# A minibinder against asparaginase

The target is asparaginase from a Betaproteobacteria bacterium.

Target sequence: MTSHEPLVFISCGGTIEKIYLPSSGTLGFDHSRVEKWLTSARLAPPWRCETLMLIDSLEMTAAHREALAARIAELPERHIIVLHGTDTMTESAQTLMLRRKADQVIVFTGAMVPAGLENSDAFFNLGLATSGVQLLSPGVYIAMSGRIFAADQAQKNHAEGMFESTKPNGSK

Starting binder sequence: MTREERRLYDRVIIAFELHPPKTKEEARRALRAGRRALRLGLVPSTPNFRENYRRILRVARGEA

In silico complex, binder last:
Amino acid sequence: MTSHEPLVFISCGGTIEKIYLPSSGTLGFDHSRVEKWLTSARLAPPWRCETLMLIDSLEMTAAHREALAARIAELPERHIIVLHGTDTMTESAQTLMLRRKADQVIVFTGAMVPAGLENSDAFFNLGLATSGVQLLSPGVYIAMSGRIFAADQAQKNHAEGMFESTKPNGSK
Amino acid sequence: MTREERRLYDRVIIAFELHPPKTKEEARRALRAGRRALRLGLVPSTPNFRENYRRILRVARGEA
């Protein structure tokens, strides 16, 4: 009769949170909608969300990735989901492999298509990440494309619009 | 993606999904952007993409 362990969702932006901005005619950010999405998902475990930054991952610097790592090191929760842009998700995930607390399970996810669109992959990926974070051993993972990868074993295949396994290091 | 590819991708998402073009010239630009995004592998050619392409093509031809 163990109660569900709490979840924390850390938002870093990316396409998952982008909206159309009529004033500029571009996709961009105004505020995070993650709390609304999670409320609608009817999650059984206790949860909270936190907006750390709303940024396109192509604009992230090493300082942004260090800020994410520093924040995660302060968290009391062991089950951590990070919403992140897909283009450099693997860079941030690998930074976390070096900085996480030993008991933390950290699952990165995002979307290829903005969450506000009917054909978005956002909610599927969030469900995948939410399930994965509760079942995986301590470590850093990427939940995308119907799969869960170890953080150092994934890459974005731009031509397919999907994440896939990388070749082992030292492959000839 | 490069920053240029991201901008192209965003343009295509806007035109095909969020704010379709209304004039012939806007439609022609959107179609060129969509074709370029396909060639670069930035978007897949899904049934939804192809349906939107056909709708925009009708605007470009003055049929819609």
């Amino acid at each position: 009769m163990t109660s569900h362990e709490p979840l924390v969702f850390i938002s870093c932006g990316g396409t998952i949170e982008k909206i159309y901005l009529p004033s500029s005619g571009t996709l961009g950010f105004d505020h995070s909608r993650v709390e609304k999405w999670l409320t609608s998902a009817r999650l059984a475990p206790p949860w909270r969300c936190e907006t750390l930054m709303l940024i396109d991952s192509l604009e992230m610097t090493a300082a942004h990735r260090e800020a994410l790592a520093a924040r995660i090191a302060e968290l009391p929760e062991r089950h951590i989901i990070v919403l992140h842009g897909t283009d450099t998700m693997t860079e941030s995930a690998q930074t976390l492999m070096l900085r996480r607390k030993a008991d933390q399970v950290i699952v990165f996810t995002g979307a290829m298509v903005p969450a506000g669109l009917e054909n978005s992959d956002a909610f599927f990926n969030l469900g995948l990440a939410t399930s994965g974070v509760q079942l995986l051993s301590p470590g850093v993972y990427i939940a995308m494309s119907g799969r869960i990868f170890a953080a150092d074993q994934a890459q974005k295949n731009h031509a397919e619009g999907m994440f896939e396994s990388t070749k082992p290091n030292g492959s000839k | 993606m490069t920053r240029e590819e991201r901008r192209l991708y965003d343009r295509v998402i806007i035109a095909f999904e969020l704010h379709p073009p209304k004039t012939k010239e806007e439609a022609r630009r959107a179609l060129r952007a969509g074709r370029r995004a396909l060639r670069l592998g930035l978007v897949p050619s899904t049934p939804n993409f192809r349906e939107n392409y056909r709708r925009i093509l009708r605007v470009a031809r003055g049929e819609a």

Every structure here is computed rather than measured, as is every verdict on whether a replacement strengthens binding, weakens it or leaves it alone.

## The loop after the first helix

The first candidate, with E to V at position 17, is predicted to be a weaker binder than the starting design. The binder's E17 lies in the loop after its first helix, resting against the target's L117. With valine there, the binder finds no reliable placement, so the contacts cannot tell us why. The starting design remains the current lead.

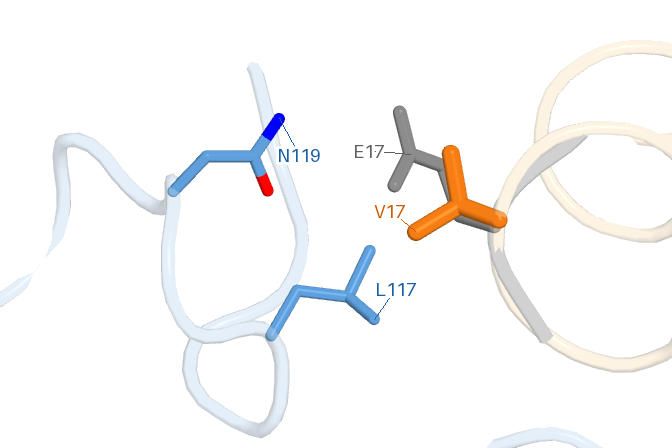
E to V at position 17 near target L117 and N119, overlaid on the earlier pose, with the old side chain gray, the new one orange and target residues blue. These views use one predicted model apiece and draw its polar contacts as dashes; a bond that most other predictions lack is treated as absent in the text.

Next door, with L to G at position 18, predicted affinity increases. The leucine also leans on the target's L117, which glycine only grazes. Yet the binder's I13 and E17 now pack against target V113, E17 leaves L117, and binder R3 settles against target E59. A smaller, more flexible residue may let the loop and helix seat themselves better. This candidate becomes the current lead.

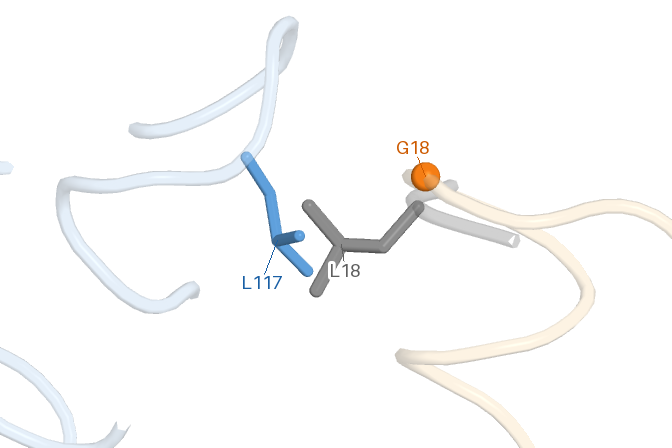
L to G at position 18 beside target L117, with the old binder overlaid on the new pose.

What E to N at position 17 and H to Q at position 19 produce together is weaker predicted binding. N17 keeps the glutamate's contact with target V113, and trades a side-chain hydrogen bond to N119 for backbone bonds to E118 and N119. Q19 gives up the histidine's packing on target Y20 and just brushes E118. The binder shifts, and its R3 loses the salt bridge to target E59. Neither replacement can be blamed individually, and neither is kept.

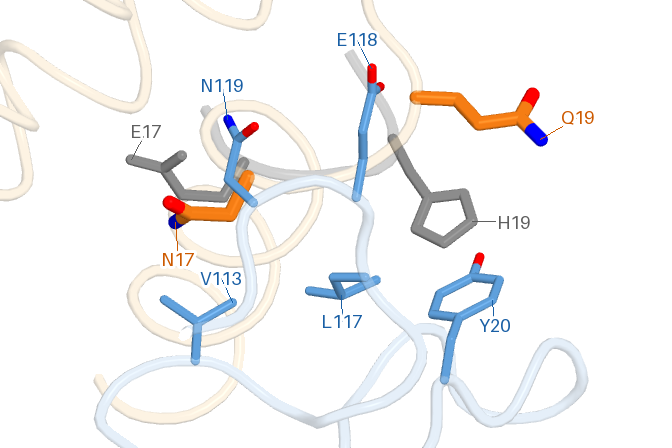
E to N at position 17 and H to Q at position 19, with target Y20, V113, L117, E118 and N119.

## The contact near target E160 and the first helix

The candidate with P to E at position 44 is predicted to bind far more weakly than the current lead. The binder's P44, in a later loop, lies against target A159, E160 and G161. Glutamate meets H158 instead, the pose moves, and binder R3 again parts from target E59. I suspect the proline matters both for its compact ring and for the backbone shape it imposes.

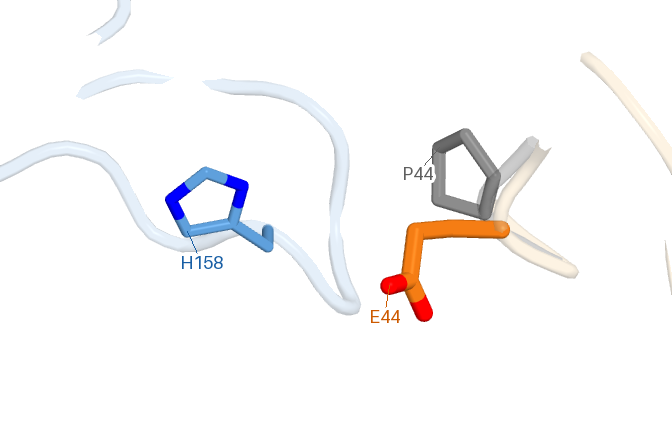
P to E at position 44 near target H158, with the old binder overlaid on the new pose.

With R to Y at position 6 and N to Q at position 48, predicted affinity falls steeply. The binder's R6, on the first helix, hydrogen-bonds to target T15, packs on L58 and forms a salt bridge with D87, despite the positive K18 and K156 nearby. Binder N48, on the third helix, scarcely reaches target N119. The candidate has no dependable pose. Losing the arginine's charge is the likelier cause, though the pairing leaves that open.

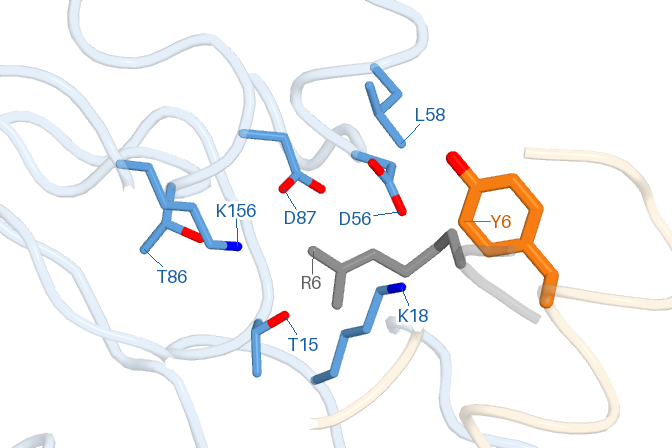
R to Y at position 6, among target T15, K18, D56, L58, D87 and K156.

## The loops and the start of the first helix

What E to P at position 17 produces is essentially unaltered predicted binding. The glutamate packs on target V113 and N119 and hydrogen-bonds to the latter, whereas proline makes only glancing contact with E118 and N119. Meanwhile binder I13 gains packing on target L27 and P114, which may compensate. The glutamate's hydrogen bond appears dispensable, and the current lead stands.

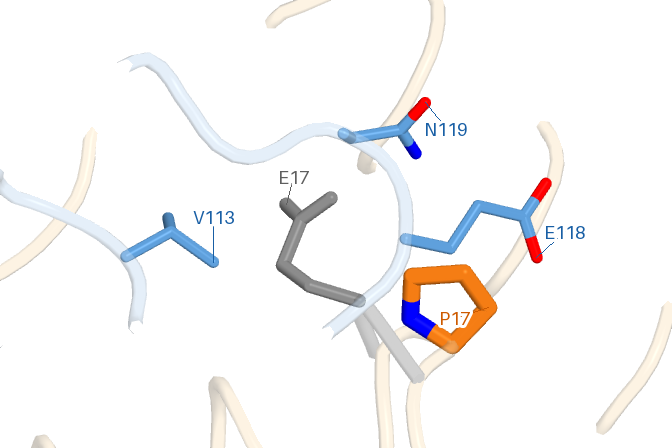
E to P at position 17, beside target V113, E118 and N119.

The candidate with R to E at position 3 is a much weaker binder in the prediction. Near the start of the first helix, R3 hydrogen-bonds to the backbone of target L58 and both packs and pairs with E59. Glutamate holds no lasting contact, and binder R6 also loses its hold on target T15 and L58. A positive side chain facing E59 probably anchors this end of the helix, a job an acid cannot do.

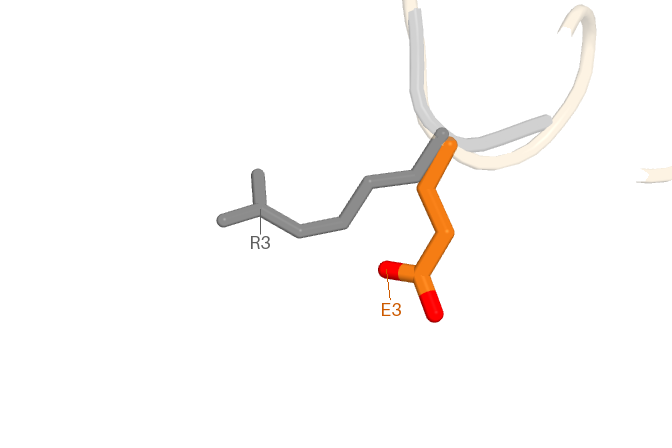
R to E at position 3, with the old binder overlaid on the new pose and no target residue close enough to draw.

With E to D at position 17 and P to N at position 44, computed affinity drops sharply. The shorter D17 still hydrogen-bonds to target N119 and adds a backbone bond to E118, but no longer packs on V113. N44 only skims target A159 and E160, where the proline sits snugly. The earlier result at position 44 makes the missing proline a reasonable suspect, without clearing the aspartate.

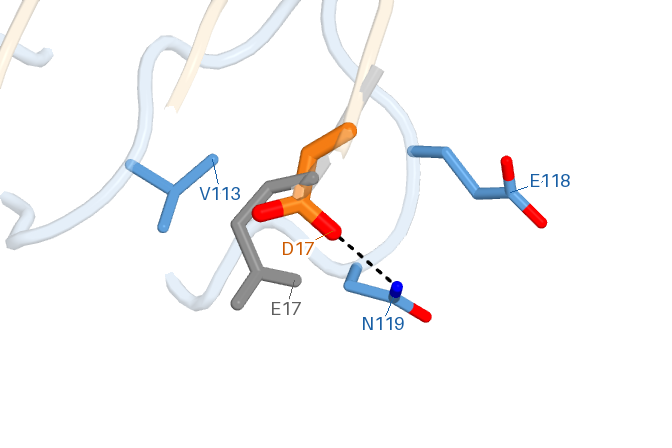
E to D at position 17, with target V113, E118 and N119.

What P to V at position 44 produces is far weaker predicted binding. The proline's packing on target A159 through G161 gives way to a model with no trustworthy pose. Valine is nonpolar and close to proline in size, so greasy bulk seems insufficient here. That points toward the ring itself, or its restraint on the loop.

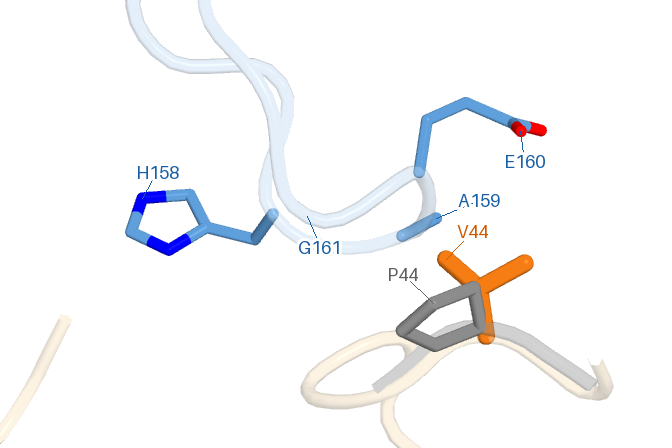
P to V at position 44, overlaid on the earlier pose beside target H158, A159, E160 and G161.

## The polar face of the first helix

The candidate with R to Y at position 6 and H to S at position 19 is expected to bind much more weakly than the current lead. It removes both the arginine that pairs with target D87 and the histidine that rests on target Y20, and no convincing pose emerges. Tyrosine at position 6 has now fared badly with different partners, which raises suspicion without isolating it.

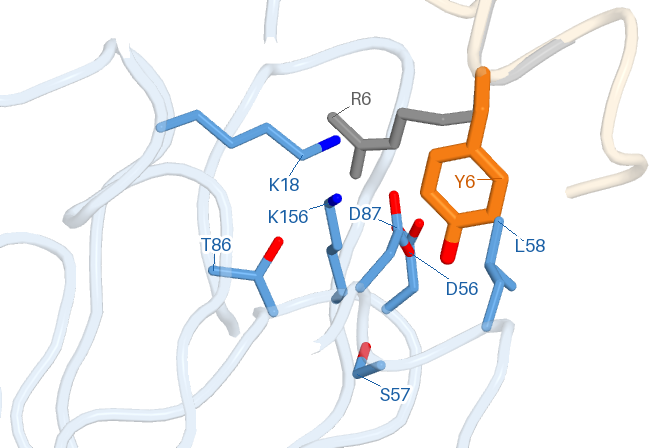
R to Y at position 6, overlaid on the earlier pose among target K18, D56, L58, D87 and K156.

With R to H at position 3 and D to N at position 10, predicted affinity decreases greatly. In the current lead, R3 pairs with target E59, while binder D10 pairs with target K18 and packs on L27. Histidine is shorter than arginine and mostly uncharged, and asparagine is neutral, so neither is well suited to keeping its salt bridge. The binder cannot be placed with confidence, and I cannot divide the loss between the replacements.

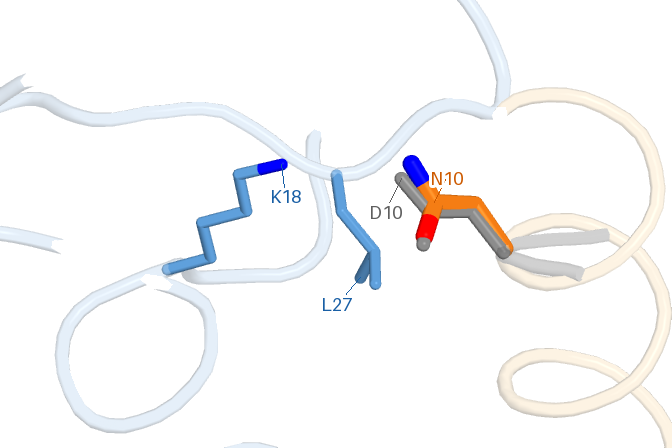
D to N at position 10, next to target K18 and L27.

## The surfaces around target H158 and Y20

What L to F at position 42 produces is weaker predicted binding. The leucine, in the same loop as P44, hardly reaches target H158, and phenylalanine does pack against it. But binder P44 loses target G161, and binder E17 loses target V113. The larger ring may buy its own contact at the cost of the fit elsewhere.

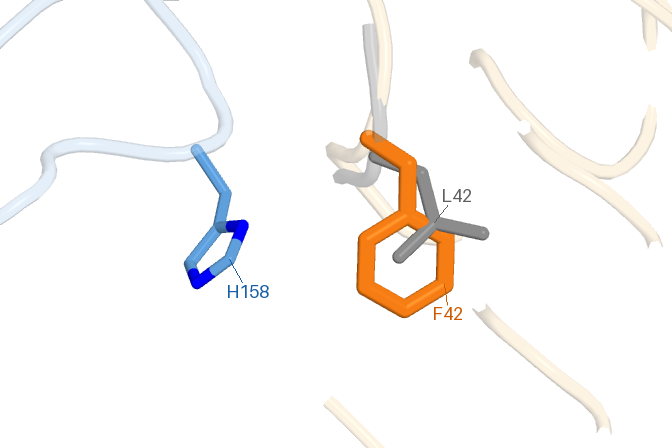
L to F at position 42, beside target H158.

The candidate with I to A at position 14 and L to Y at position 42 is modelled as a far weaker binder. I14, on the first helix, packs on target Y20, T26 and L27. Alanine touches the same residues with much less surface, while tyrosine turns the leucine's faint contact with H158 into nothing stable. The pose shifts, and binder G41 loses its backbone hydrogen bond to target A159. Either replacement could contribute.

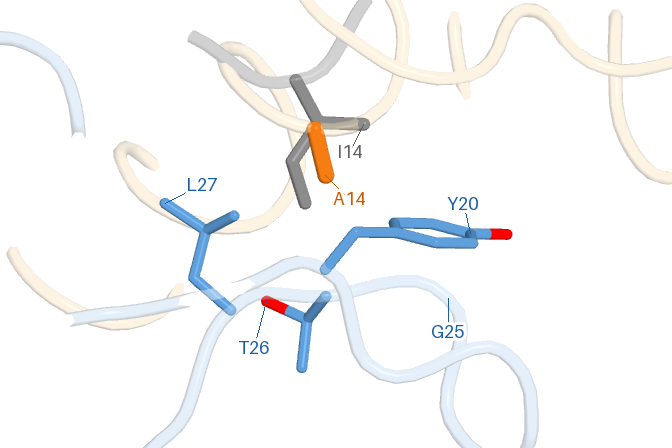
I to A at position 14, against target Y20, G25, T26 and L27.

With I to N at position 14 alone, predicted affinity falls far below that of the current lead. Asparagine still meets target Y20 and L27 but loses T26, and binder E17 comes off target V113. Since the size changes little, the likely trouble is a polar amide pressed against a largely nonpolar patch.

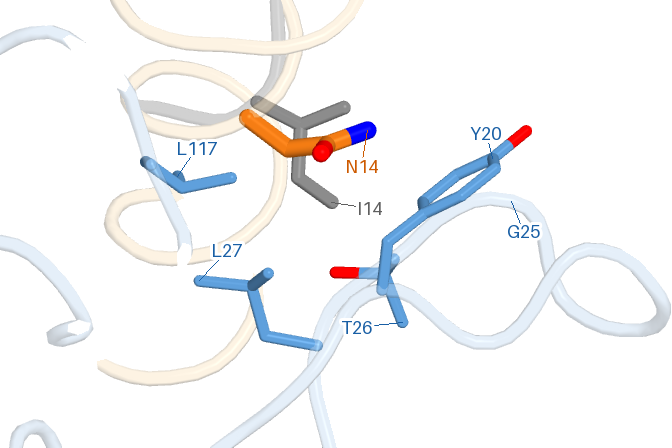
I to N at position 14, with target Y20, T26, L27 and L117.

## The first helix and its adjoining loop

What E to F at position 17 produces is about the same predicted binding. Phenylalanine packs on target N119 and makes a backbone hydrogen bond to E118, but lacks the glutamate's V113 contact and side-chain bond to N119. Binder R6 also gains a salt bridge to target D56. Position 17 seems to accept very different side chains, and the current lead is unchanged.

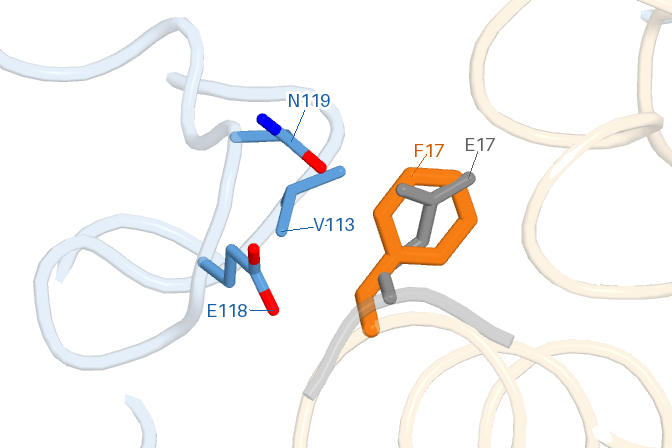
E to F at position 17, near target V113, E118 and N119.

The candidate with R to K at position 6 is predicted to bind about as well as the current lead. Lysine loses the hydrogen bond to target T15, but keeps the L58 packing and the D87 salt bridge, and also pairs with D56. This suggests that a positive charge on a long, flexible stem matters more than arginine's particular head group. The current lead keeps its arginine.

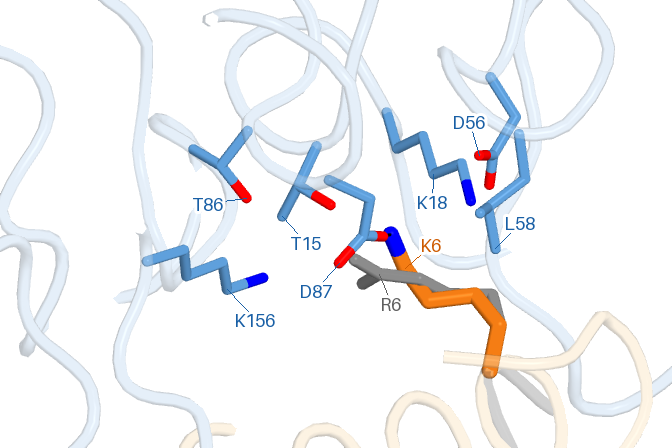
R to K at position 6, among target T15, K18, D56, L58 and D87.

With I to L at position 14 and E to N at position 17, predicted affinity increases. Leucine retains the isoleucine's contacts with target Y20, T26 and L27 and extends to L117. N17 keeps the V113 packing and N119 hydrogen bond, adding contact with L117 and a backbone bond to E118. Elsewhere, binder N48 hydrogen-bonds to target N119 and binder R6 pairs with target D56. Closer packing around L117 is a plausible explanation, but neither replacement is tested alone. Both carry forward into the new current lead.

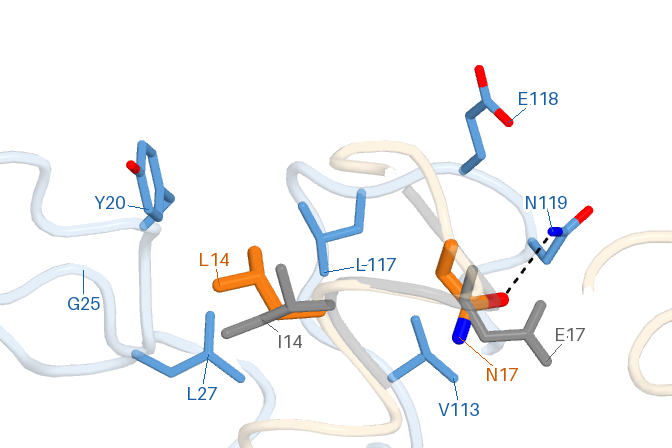
I to L at position 14 and E to N at position 17, with target Y20, L27, V113, L117, E118 and N119.

What R to F at position 6 and F to Q at position 16 produce is far weaker predicted binding. R6 now pairs with both target D56 and D87, which phenylalanine cannot do. Binder F16 has only marginal contact with target N119, though it might support the binder's own fold. No reliable pose results. This fits a need for charge at position 6, but again the aromatic residue arrives with another replacement, and both are dropped.

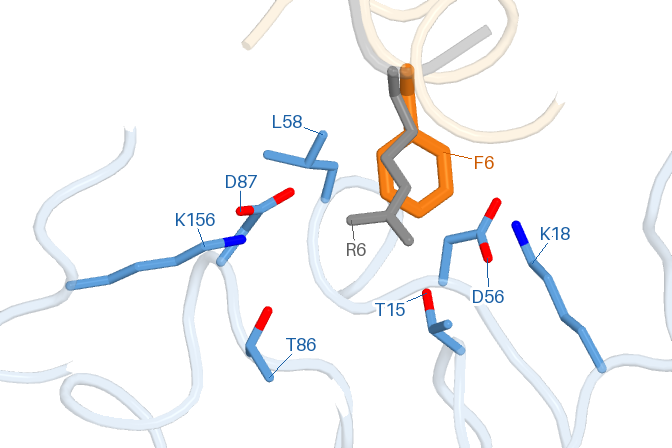
R to F at position 6, among target T15, D56, L58, D87 and K156.

## The whole interface

The best design overall carries I to L at position 14, E to N at position 17 and L to G at position 18. It is predicted to bind far better than the starting design, and its interface is modelled with confidence.

Final binder sequence: MTREERRLYDRVILAFNGHPPKTKEEARRALRAGRRALRLGLVPSTPNFRENYRRILRVARGEA

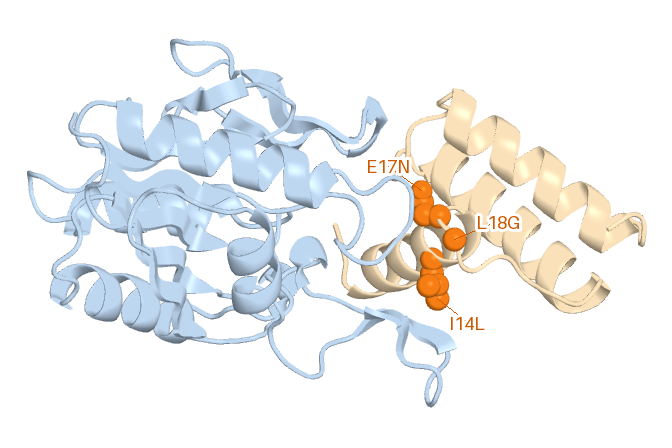
The final complex, with the target pale blue, the binder pale orange and the side chains that differ from the start as orange spheres.

The predictions favor a first helix that matches the target's charges: arginine at binder position 3 facing E59, and arginine or lysine at position 6 facing D56 and D87. Binder D10 pairs with target K18 and Y9 hydrogen-bonds to the backbone of M112, though neither is tested alone. Further along, the predictions favor a sizeable aliphatic residue at position 14 against target Y20, T26 and L27, with binder I13 resting on V113.

In the adjoining loop, they favor glycine at position 18. Position 17 is more permissive, with asparagine doing well alongside L14, and binder H19 supplies further packing on target Y20. In the later loop, they favor proline at position 44 against target E160 and G161, with binder G41 bonding to the backbone of A159.

The predictions argue against an acid at position 3, a polar residue at 14, extra aromatic bulk at 42 and replacing the proline at 44. Less certainly, they also disfavor aromatic residues at position 6 and valine at 17, the latter tried only in the starting design.